A tryptophan on a short helix stood out at this site on a DUF2452 domain-containing protein from Endopterygota, among glutamates, strand residues and partly hydrophobic loops. The binder was a 64-residue helical miniprotein. All structures and binding outcomes described here were computed, and none was measured.

Target sequence: MDNSNTDAANSLHDFPNTVALVERNIMPQGISLIDPAAVAKSSKQDLMALVTEIEKADNCVRANACNKLQVITEQIRFLQRQAEGILLEAERNAKLHHVSCNFVKQPGHIYHLYQRESGQRYFSMLSPEEWGSSAPSQNYMGSFRLEQDRSWTPLSQLQAKNDELKLIGKFLPSDTTANTFLQSVMLSTSM

Starting binder: SNMSPEEKAAEIARLDIEINRLRIEAAAVWDRLDENPDPADEREAERLEREILALERRIRELRQ

Folding the sequences together gives this model.
């Protein structure tokens, strides 16, 4: 279109700078001055109406810009909340990966977090029931599944995570790594 | 499926005793690892935990 084209494009964008048109020494005021006798009754009203219309146009331009910026601001706030959630989850996942573990963890498996009286945390393959009396339950900190992307899903959220993965799998080819992982997890958890 | 109920009960009792022994041993290995990391103890702890899981699975199968 024409509005991206002319080398005079900067001229159509004469934002009032400090150009002297604002100093009133320039006579082109946007309306023609005419003999007072012919216009005295209505010319002041016509000038006030023009100034009012210019002010309304300026306010509309400002309001329209603010409305557009408000939409963008809400999108930025939404994305910031998402980014914060991602960072908090990454921090939790990183902490779980730094927990003491004496075996190689595999995606799809559930591991159990314990804390000693010393404060040391460690993963075990054994649940509190599988430890019996040798692993007092007061040291148990929760159970987590290692996901394909190396994130951790708490046991209480496994069903919601499985539902999420199932939904994603409907939109992916059946041979993707994510879909293959979902199948293996669904088979093991549906038992 | 070839075991009588009495044979299953005896096998479960034997497995329970062995599981308790393994739990004590695993906790001891884990205590050593807490003080001093050692690759041999890490492998032993993993072995013991896997063995406990296998025996507990065996008991569940016998109780079906």
């Amino acid at each position: 279109m024409d509005n991206s084209n002319t080398d005079a494009a900067n001229s159509l964008h004469d934002f009032p700078n400090t150009v002297a048109l604002v100093e009133r020494n320039i006579m082109p005021q946007g309306i023609s001055l005419i003999d007072p006798a012919a216009v005295a009754k209505s010319s002041k009203q016509d000038l006030m109406a023009l100034v009012t219309e210019i002010e309304k146009a300026d306010n509309c331009v400002r309001a329209n810009a603010c409305n557009k910026l408000q939409v963008i601001t809400e999108q930025i706030r939404f994305l910031q909340r998402q980014a914060e959630g991602i960072l908090l989850e990454a921090e939790r996942n990183a902490k779980l990966h730094h927990v003491s573990c004496n075996f190689v963890k595999q995606p799809g498996h559930i591991y159990h977090l314990y804390q000693r009286e010393s404060g040391q945390r460690y993963f075990s393959m054994l649940s509190p029931e599988e430890w019996g009396s040798s692993a007092p339950s007061q040291n148990y900190m929760g159970s987590f599944r290692l996901e394909q992307d190396r994130s951790w899903t708490p046991l209480s959220q496994l069903q919601a995570k499985n539902d999420e993965l199932k939904l994603i799998g409907k939109f992916l080819p059946s041979d993707t790594t994510a879909n293959t992982f979902l199948q293996s997890v669904m088979l093991s958890t549906s038992m | 499926s070839n075991m009588s109920p009495e044979e299953k009960a005896a096998e479960i009792a034997r497995l329970d005793i062995e599981i308790n022994r393994l739990r004590i041993e695993a906790a001891a290995v884990w205590d050593r690892l807490d003080e001093n990391p050692d690759p041999a103890d890490e492998r032993e702890a993993e072995r013991l935990e896997r063995e406990i899981l296998a025996l507990e699975r065996r008991i569940r199968e016998l109780r079906q």

## Glu49Gln

Glu49, on the binder's second helix, hydrogen-bonded to target Ser124 and the Met125 backbone, and lay against both residues and Leu126. The Glu49Gln mutant was predicted to bind far worse than the starting design. It could not be placed reliably. Glutamine has a similar size but no charge, suggesting that these hydrogen bonds favored a carboxylate acceptor.

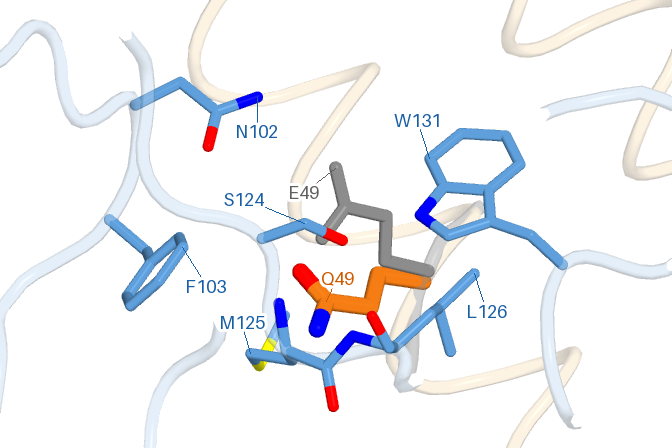
Glu49Gln (old side chain gray, new orange) is overlaid on the earlier pose beside target Ser124, Met125 and Leu126 (blue). Only one of the repeated predictions is pictured each time, with dashes for its possible hydrogen bonds; only those that persist from model to model count as bonds in the text.

## Trp30Glu

On the first helix, Trp30 rested against target Asn102, Arg116 and Tyr122. Trp30Glu was predicted to be neutral, and the starting design remained the current lead. The binder adopted a different pose in which Glu30 had no consistent partner, so the tie said little about glutamate in the original setting.

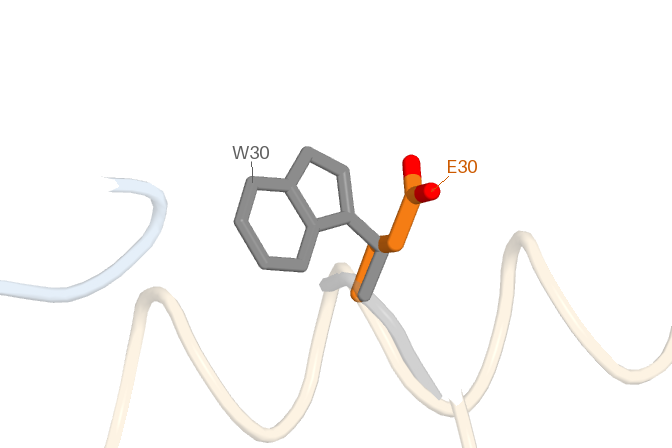
Trp30Glu is shown with the old binder overlaid on the new pose and no target residue close enough to draw.

## Arg50Gln

Arg50 of the second helix touched target Met125. Replacing it with glutamine gave a poorer predicted binder, with an uncertain pose. Arginine's long aliphatic stem may have covered the methionine better than a shorter amide could.

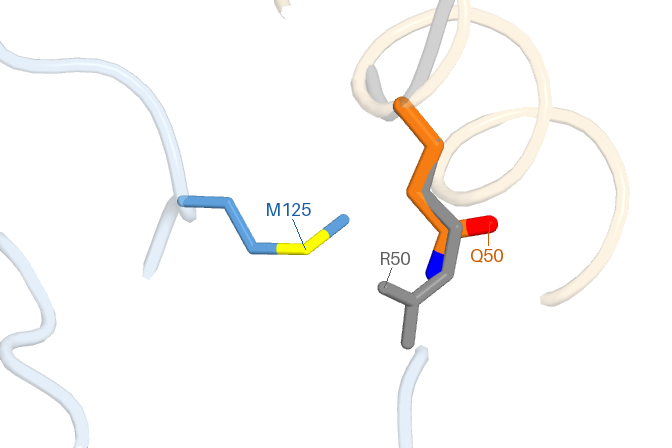
Arg50Gln is overlaid on the earlier pose near target Met125.

## Glu56Arg

Further along that helix, Glu56 pressed against target Glu130, bringing like charges together. Glu56Arg left predicted binding about the same and was not kept. Arg56 touched Glu130 without forming a salt bridge, and binder Arg23 gained contact with Ser134. Charge repulsion was apparently not the main limitation.

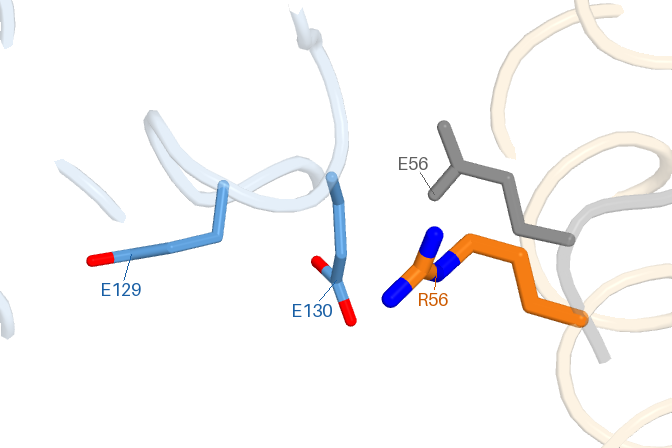
Glu56Arg is shown beside target Glu129 and Glu130.

## Arg23His and Glu49Ala

Arg23, on the first helix, hydrogen-bonded to the target's Glu130 backbone and lay against Trp131, while Glu49 engaged Ser124 through Leu126. Together, Arg23His and Glu49Ala were predicted to be strongly deleterious. No dependable pose emerged. Histidine lacks arginine's reach and alanine's side chain cannot hydrogen-bond, but their effects could not be separated.

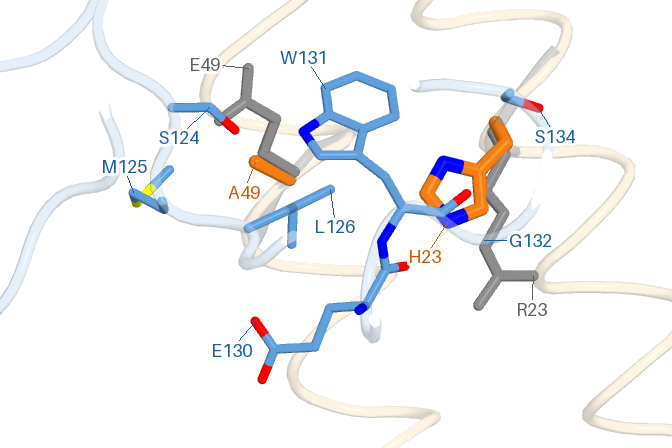
Arg23His and Glu49Ala are overlaid on the earlier pose near target Ser124, Met125, Glu130 and Trp131.

## Trp30Tyr and Ile52Trp

Trp30Tyr altered the ring facing target Asn102, Arg116 and Tyr122, and Ile52Trp enlarged a second-helix residue touching Leu126. This mutant was far inferior by the score, and its placement was unresolved. An indole may have crowded Leu126, although the tyrosine could also have been responsible.

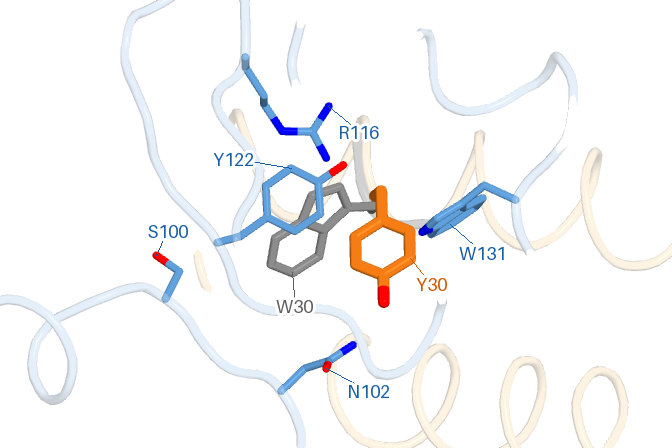
Trp30Tyr is overlaid on the earlier pose among target Asn102, Arg116 and Tyr122.

## Trp30Gln and Glu42Asp

Binder Trp30 and Glu42 both touched target Asn102, from different helices. Combining Trp30Gln with Glu42Asp produced a much poorer predicted binder. The model found no convincing arrangement. Both side chains became smaller, perhaps uncovering the asparagine, but neither change was tested alone.

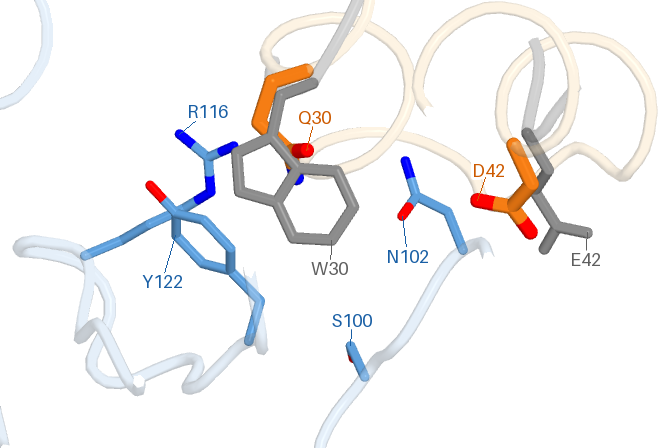
Trp30Gln and Glu42Asp are overlaid on the earlier pose near target Asn102, Arg116 and Tyr122.

## Ile52Met

Ile52Met exchanged the branched side chain against target Leu126 for a flexible, unbranched one. The mutant was predicted to bind much worse and lacked a trustworthy pose. Since methionine is also hydrophobic, isoleucine's compact shape probably mattered, consistent with the earlier mutant carrying tryptophan here.

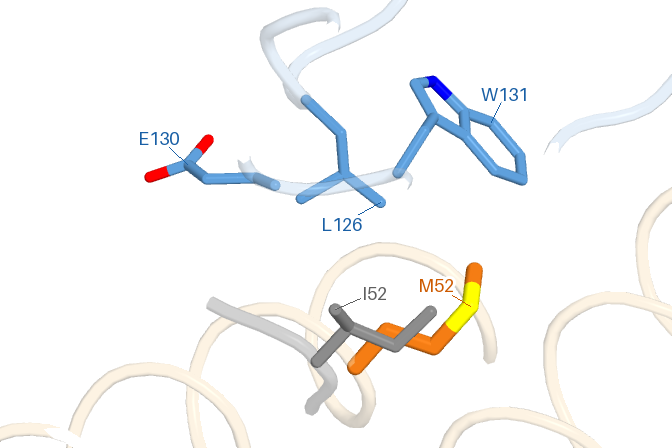
Ile52Met is shown near target Leu126, Glu130 and Trp131.

## Glu46Ala and Glu49Asp

On the second helix, Glu46 touched target Phe103, one turn from Glu49 and its bonds to Ser124 and Met125. Glu46Ala with Glu49Asp was roughly level by the score and was not adopted. The pose changed: Ala46 met Trp131, and Asp49 made no lasting contact. The tie therefore did not show that aspartate could do glutamate's job.

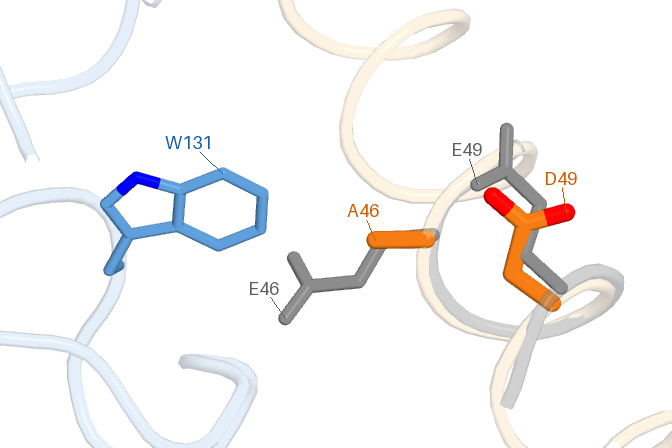
Glu46Ala and Glu49Asp are shown near target Trp131, with the old binder overlaid on the new pose.

## Arg23Trp and Arg50Glu

Arg23Trp replaced the binder's link to target Glu130 and Trp131, while Arg50Glu reversed the charge beside Met125. The pair was predicted to bind far worse, and its position on the target was unclear. Losing either the backbone hydrogen bond or the cover over methionine could have contributed.

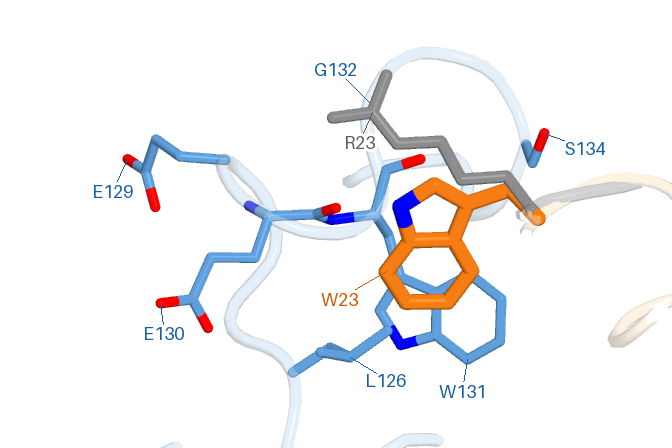
Arg23Trp is overlaid on the earlier pose near target Glu130, Trp131 and Ser134.

## Trp30Ile

Trp30Ile put a smaller aliphatic residue where the indole had met target Asn102, Arg116 and Tyr122. It was a better predicted binder and became the current lead. Ile30 kept the Tyr122 contact and reached Trp131. Elsewhere, binder Asn20 hydrogen-bonded to Ser134, Arg23 touched that serine, and Arg60 formed a salt bridge with Glu130, while Glu56's close charge pairing disappeared. A compact hydrophobe may have seated the helix between the target's aromatic rings better than the bulky or polar residues tried before.

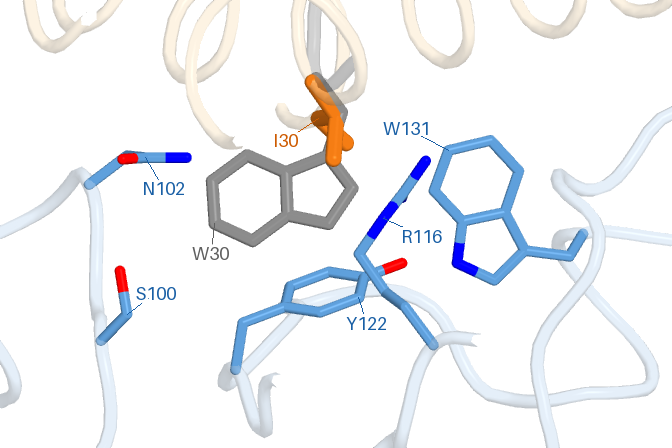
Trp30Ile is shown among target Asn102, Arg116, Tyr122 and Trp131.

## Glu49Gln with Ile30 in place

In the current lead, Glu49 still hydrogen-bonded to target Ser124 and the Met125 backbone. Here Glu49Gln was predicted to be severely deleterious. The pose again became unreliable, suggesting that the new packing had not relieved the need for a carboxylate.

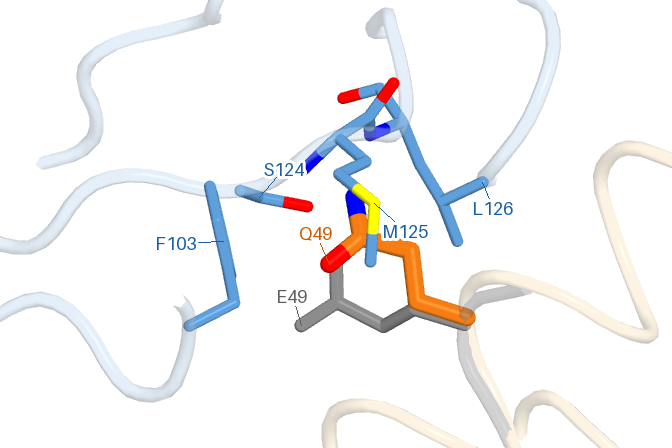
Glu49Gln is overlaid on the earlier pose near target Phe103, Ser124, Met125 and Leu126.

## Leu53Ile and Glu56Met

On the second helix, Leu53 contacted target Met125 and Leu126, and Glu56 contacted Glu130. Leu53Ile with Glu56Met was predicted to bind far better, making this mutant the current lead. Both new residues kept the same partners. Binder Ala45 gained contact with Asn102, and the Arg60 salt bridge was lost. Isoleucine may have fitted more snugly, or methionine may have suited the nonpolar stem of Glu130, but the credit belonged to the pair.

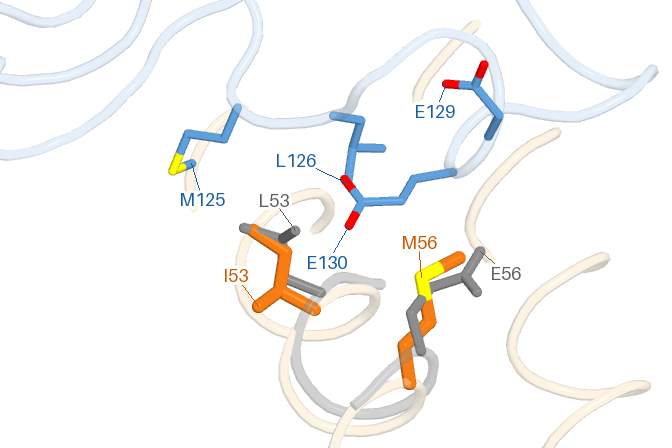
Leu53Ile and Glu56Met are shown beside target Met125, Leu126 and Glu130.

## Arg23Tyr

Binder Arg23 now hydrogen-bonded to the backbones of target Glu130 and Trp131, and touched Trp131 and Ser134. Arg23Tyr made a far poorer predicted binder, with no well-defined pose. Like histidine and tryptophan before it, tyrosine probably could not mimic a flexible guanidinium donating several hydrogen bonds.

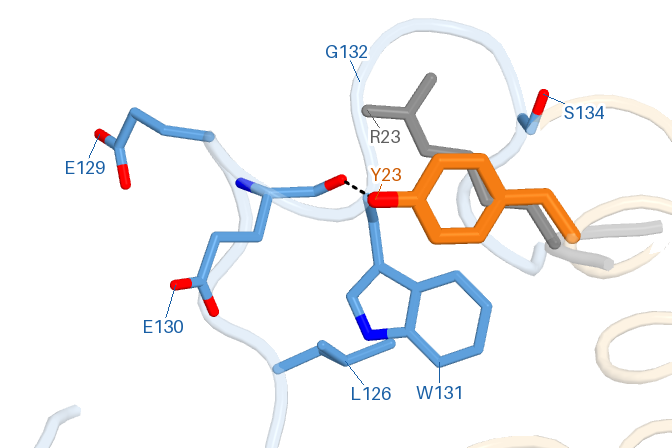
Arg23Tyr is overlaid on the earlier pose near target Glu130, Trp131 and Ser134.

## Ala26Leu

Ala26 faced target Trp131 from the first helix. Ala26Leu was predicted to be neutral, so alanine stayed. Leucine touched the same ring and found no further partner, suggesting room for extra bulk but little reward.

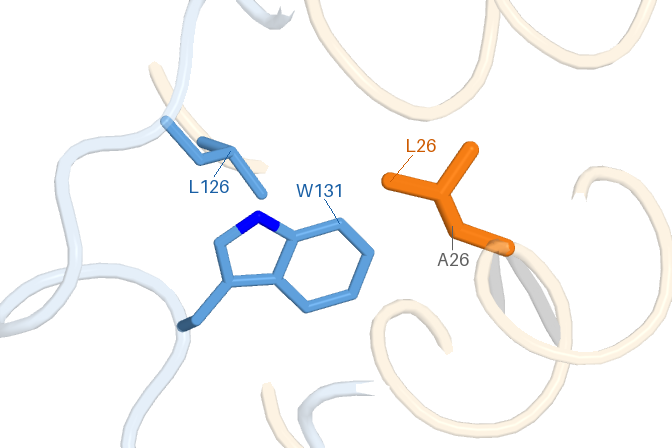
Ala26Leu is shown near target Leu126 and Trp131.

## Ile53Phe

Ile53 bridged target Met125 and Leu126 in the current lead. With phenylalanine there, the mutant was markedly inferior by the score. Phe53 retained only Leu126, and binder Glu49 also stopped packing against Met125, although Ile30 gained Pro136. The rigid ring seemed to disturb a fit that leucine and isoleucine both allowed.

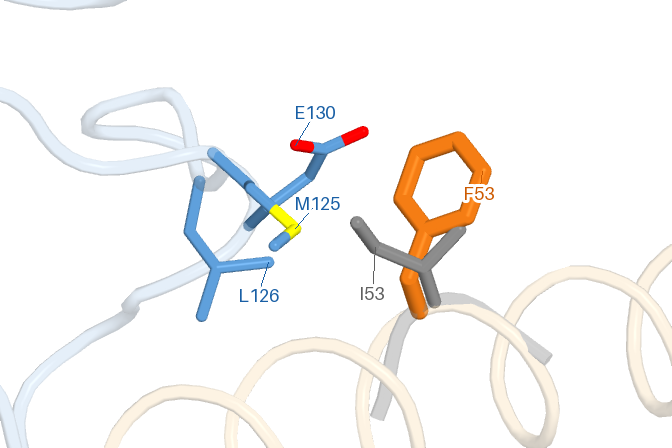
Ile53Phe is shown near target Met125, Leu126 and Glu130.

## Leu33Ile and Glu49Gln

Leu33 of the first helix only grazed target Asn102, whereas Glu49 bonded to Ser124 and Met125. Leu33Ile with Glu49Gln was predicted to bind much worse. Ile33 remained peripheral, and Gln49 kept both hydrogen bonds. Binder Glu46 gained Met125, but Asp34 lost its bond to Ser118 and Ala45 left Asn102. These shifts did not clearly explain so large a decline. Weaker bonds from a neutral amide would fit the earlier glutamine mutants, though Ile33 may have contributed.

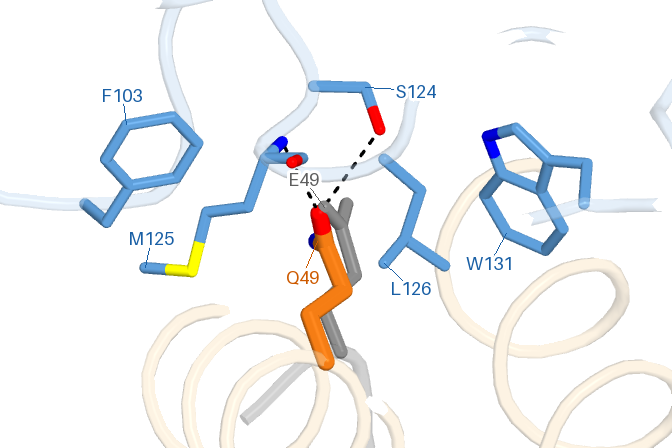
Glu49Gln is shown beside target Ser124, Met125 and Leu126.

## What the target favored

The best design carried Trp30Ile, Leu53Ile and Glu56Met. It was predicted to bind far better than the start, with a confidently modelled interface.

Final binder: SNMSPEEKAAEIARLDIEINRLRIEAAAVIDRLDENPDPADEREAERLEREIIALMRRIRELRQ

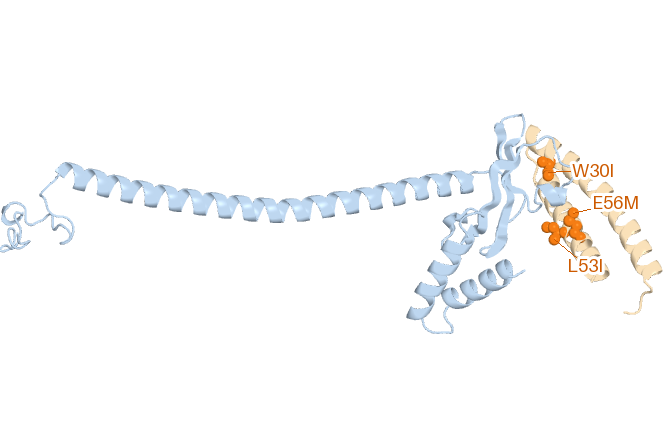
The final complex shows the target in pale blue, the binder in pale orange and the changed side chains as orange spheres.

The predictions favored two polar anchors on the binder: Arg23 at the backbone of target Glu130 and Trp131, and Glu49 at Ser124 and the Met125 backbone. Binder Asp31 and Asp34 also formed salt bridges with Arg116, but were never varied.

Around these anchors, the predictions preferred compact hydrophobes: Ile30 against target Tyr122 and Trp131, Ile52 against Leu126, and Ile53 across Met125 and Leu126, the last in company with Met56 beside Glu130. Binder position 50 favored long-chained arginine over Met125, and position 26 accepted alanine or leucine. The changes to avoid, by these predictions, were aromatic rings at 23 or 53, glutamine at 49 or 50, and methionine at 52.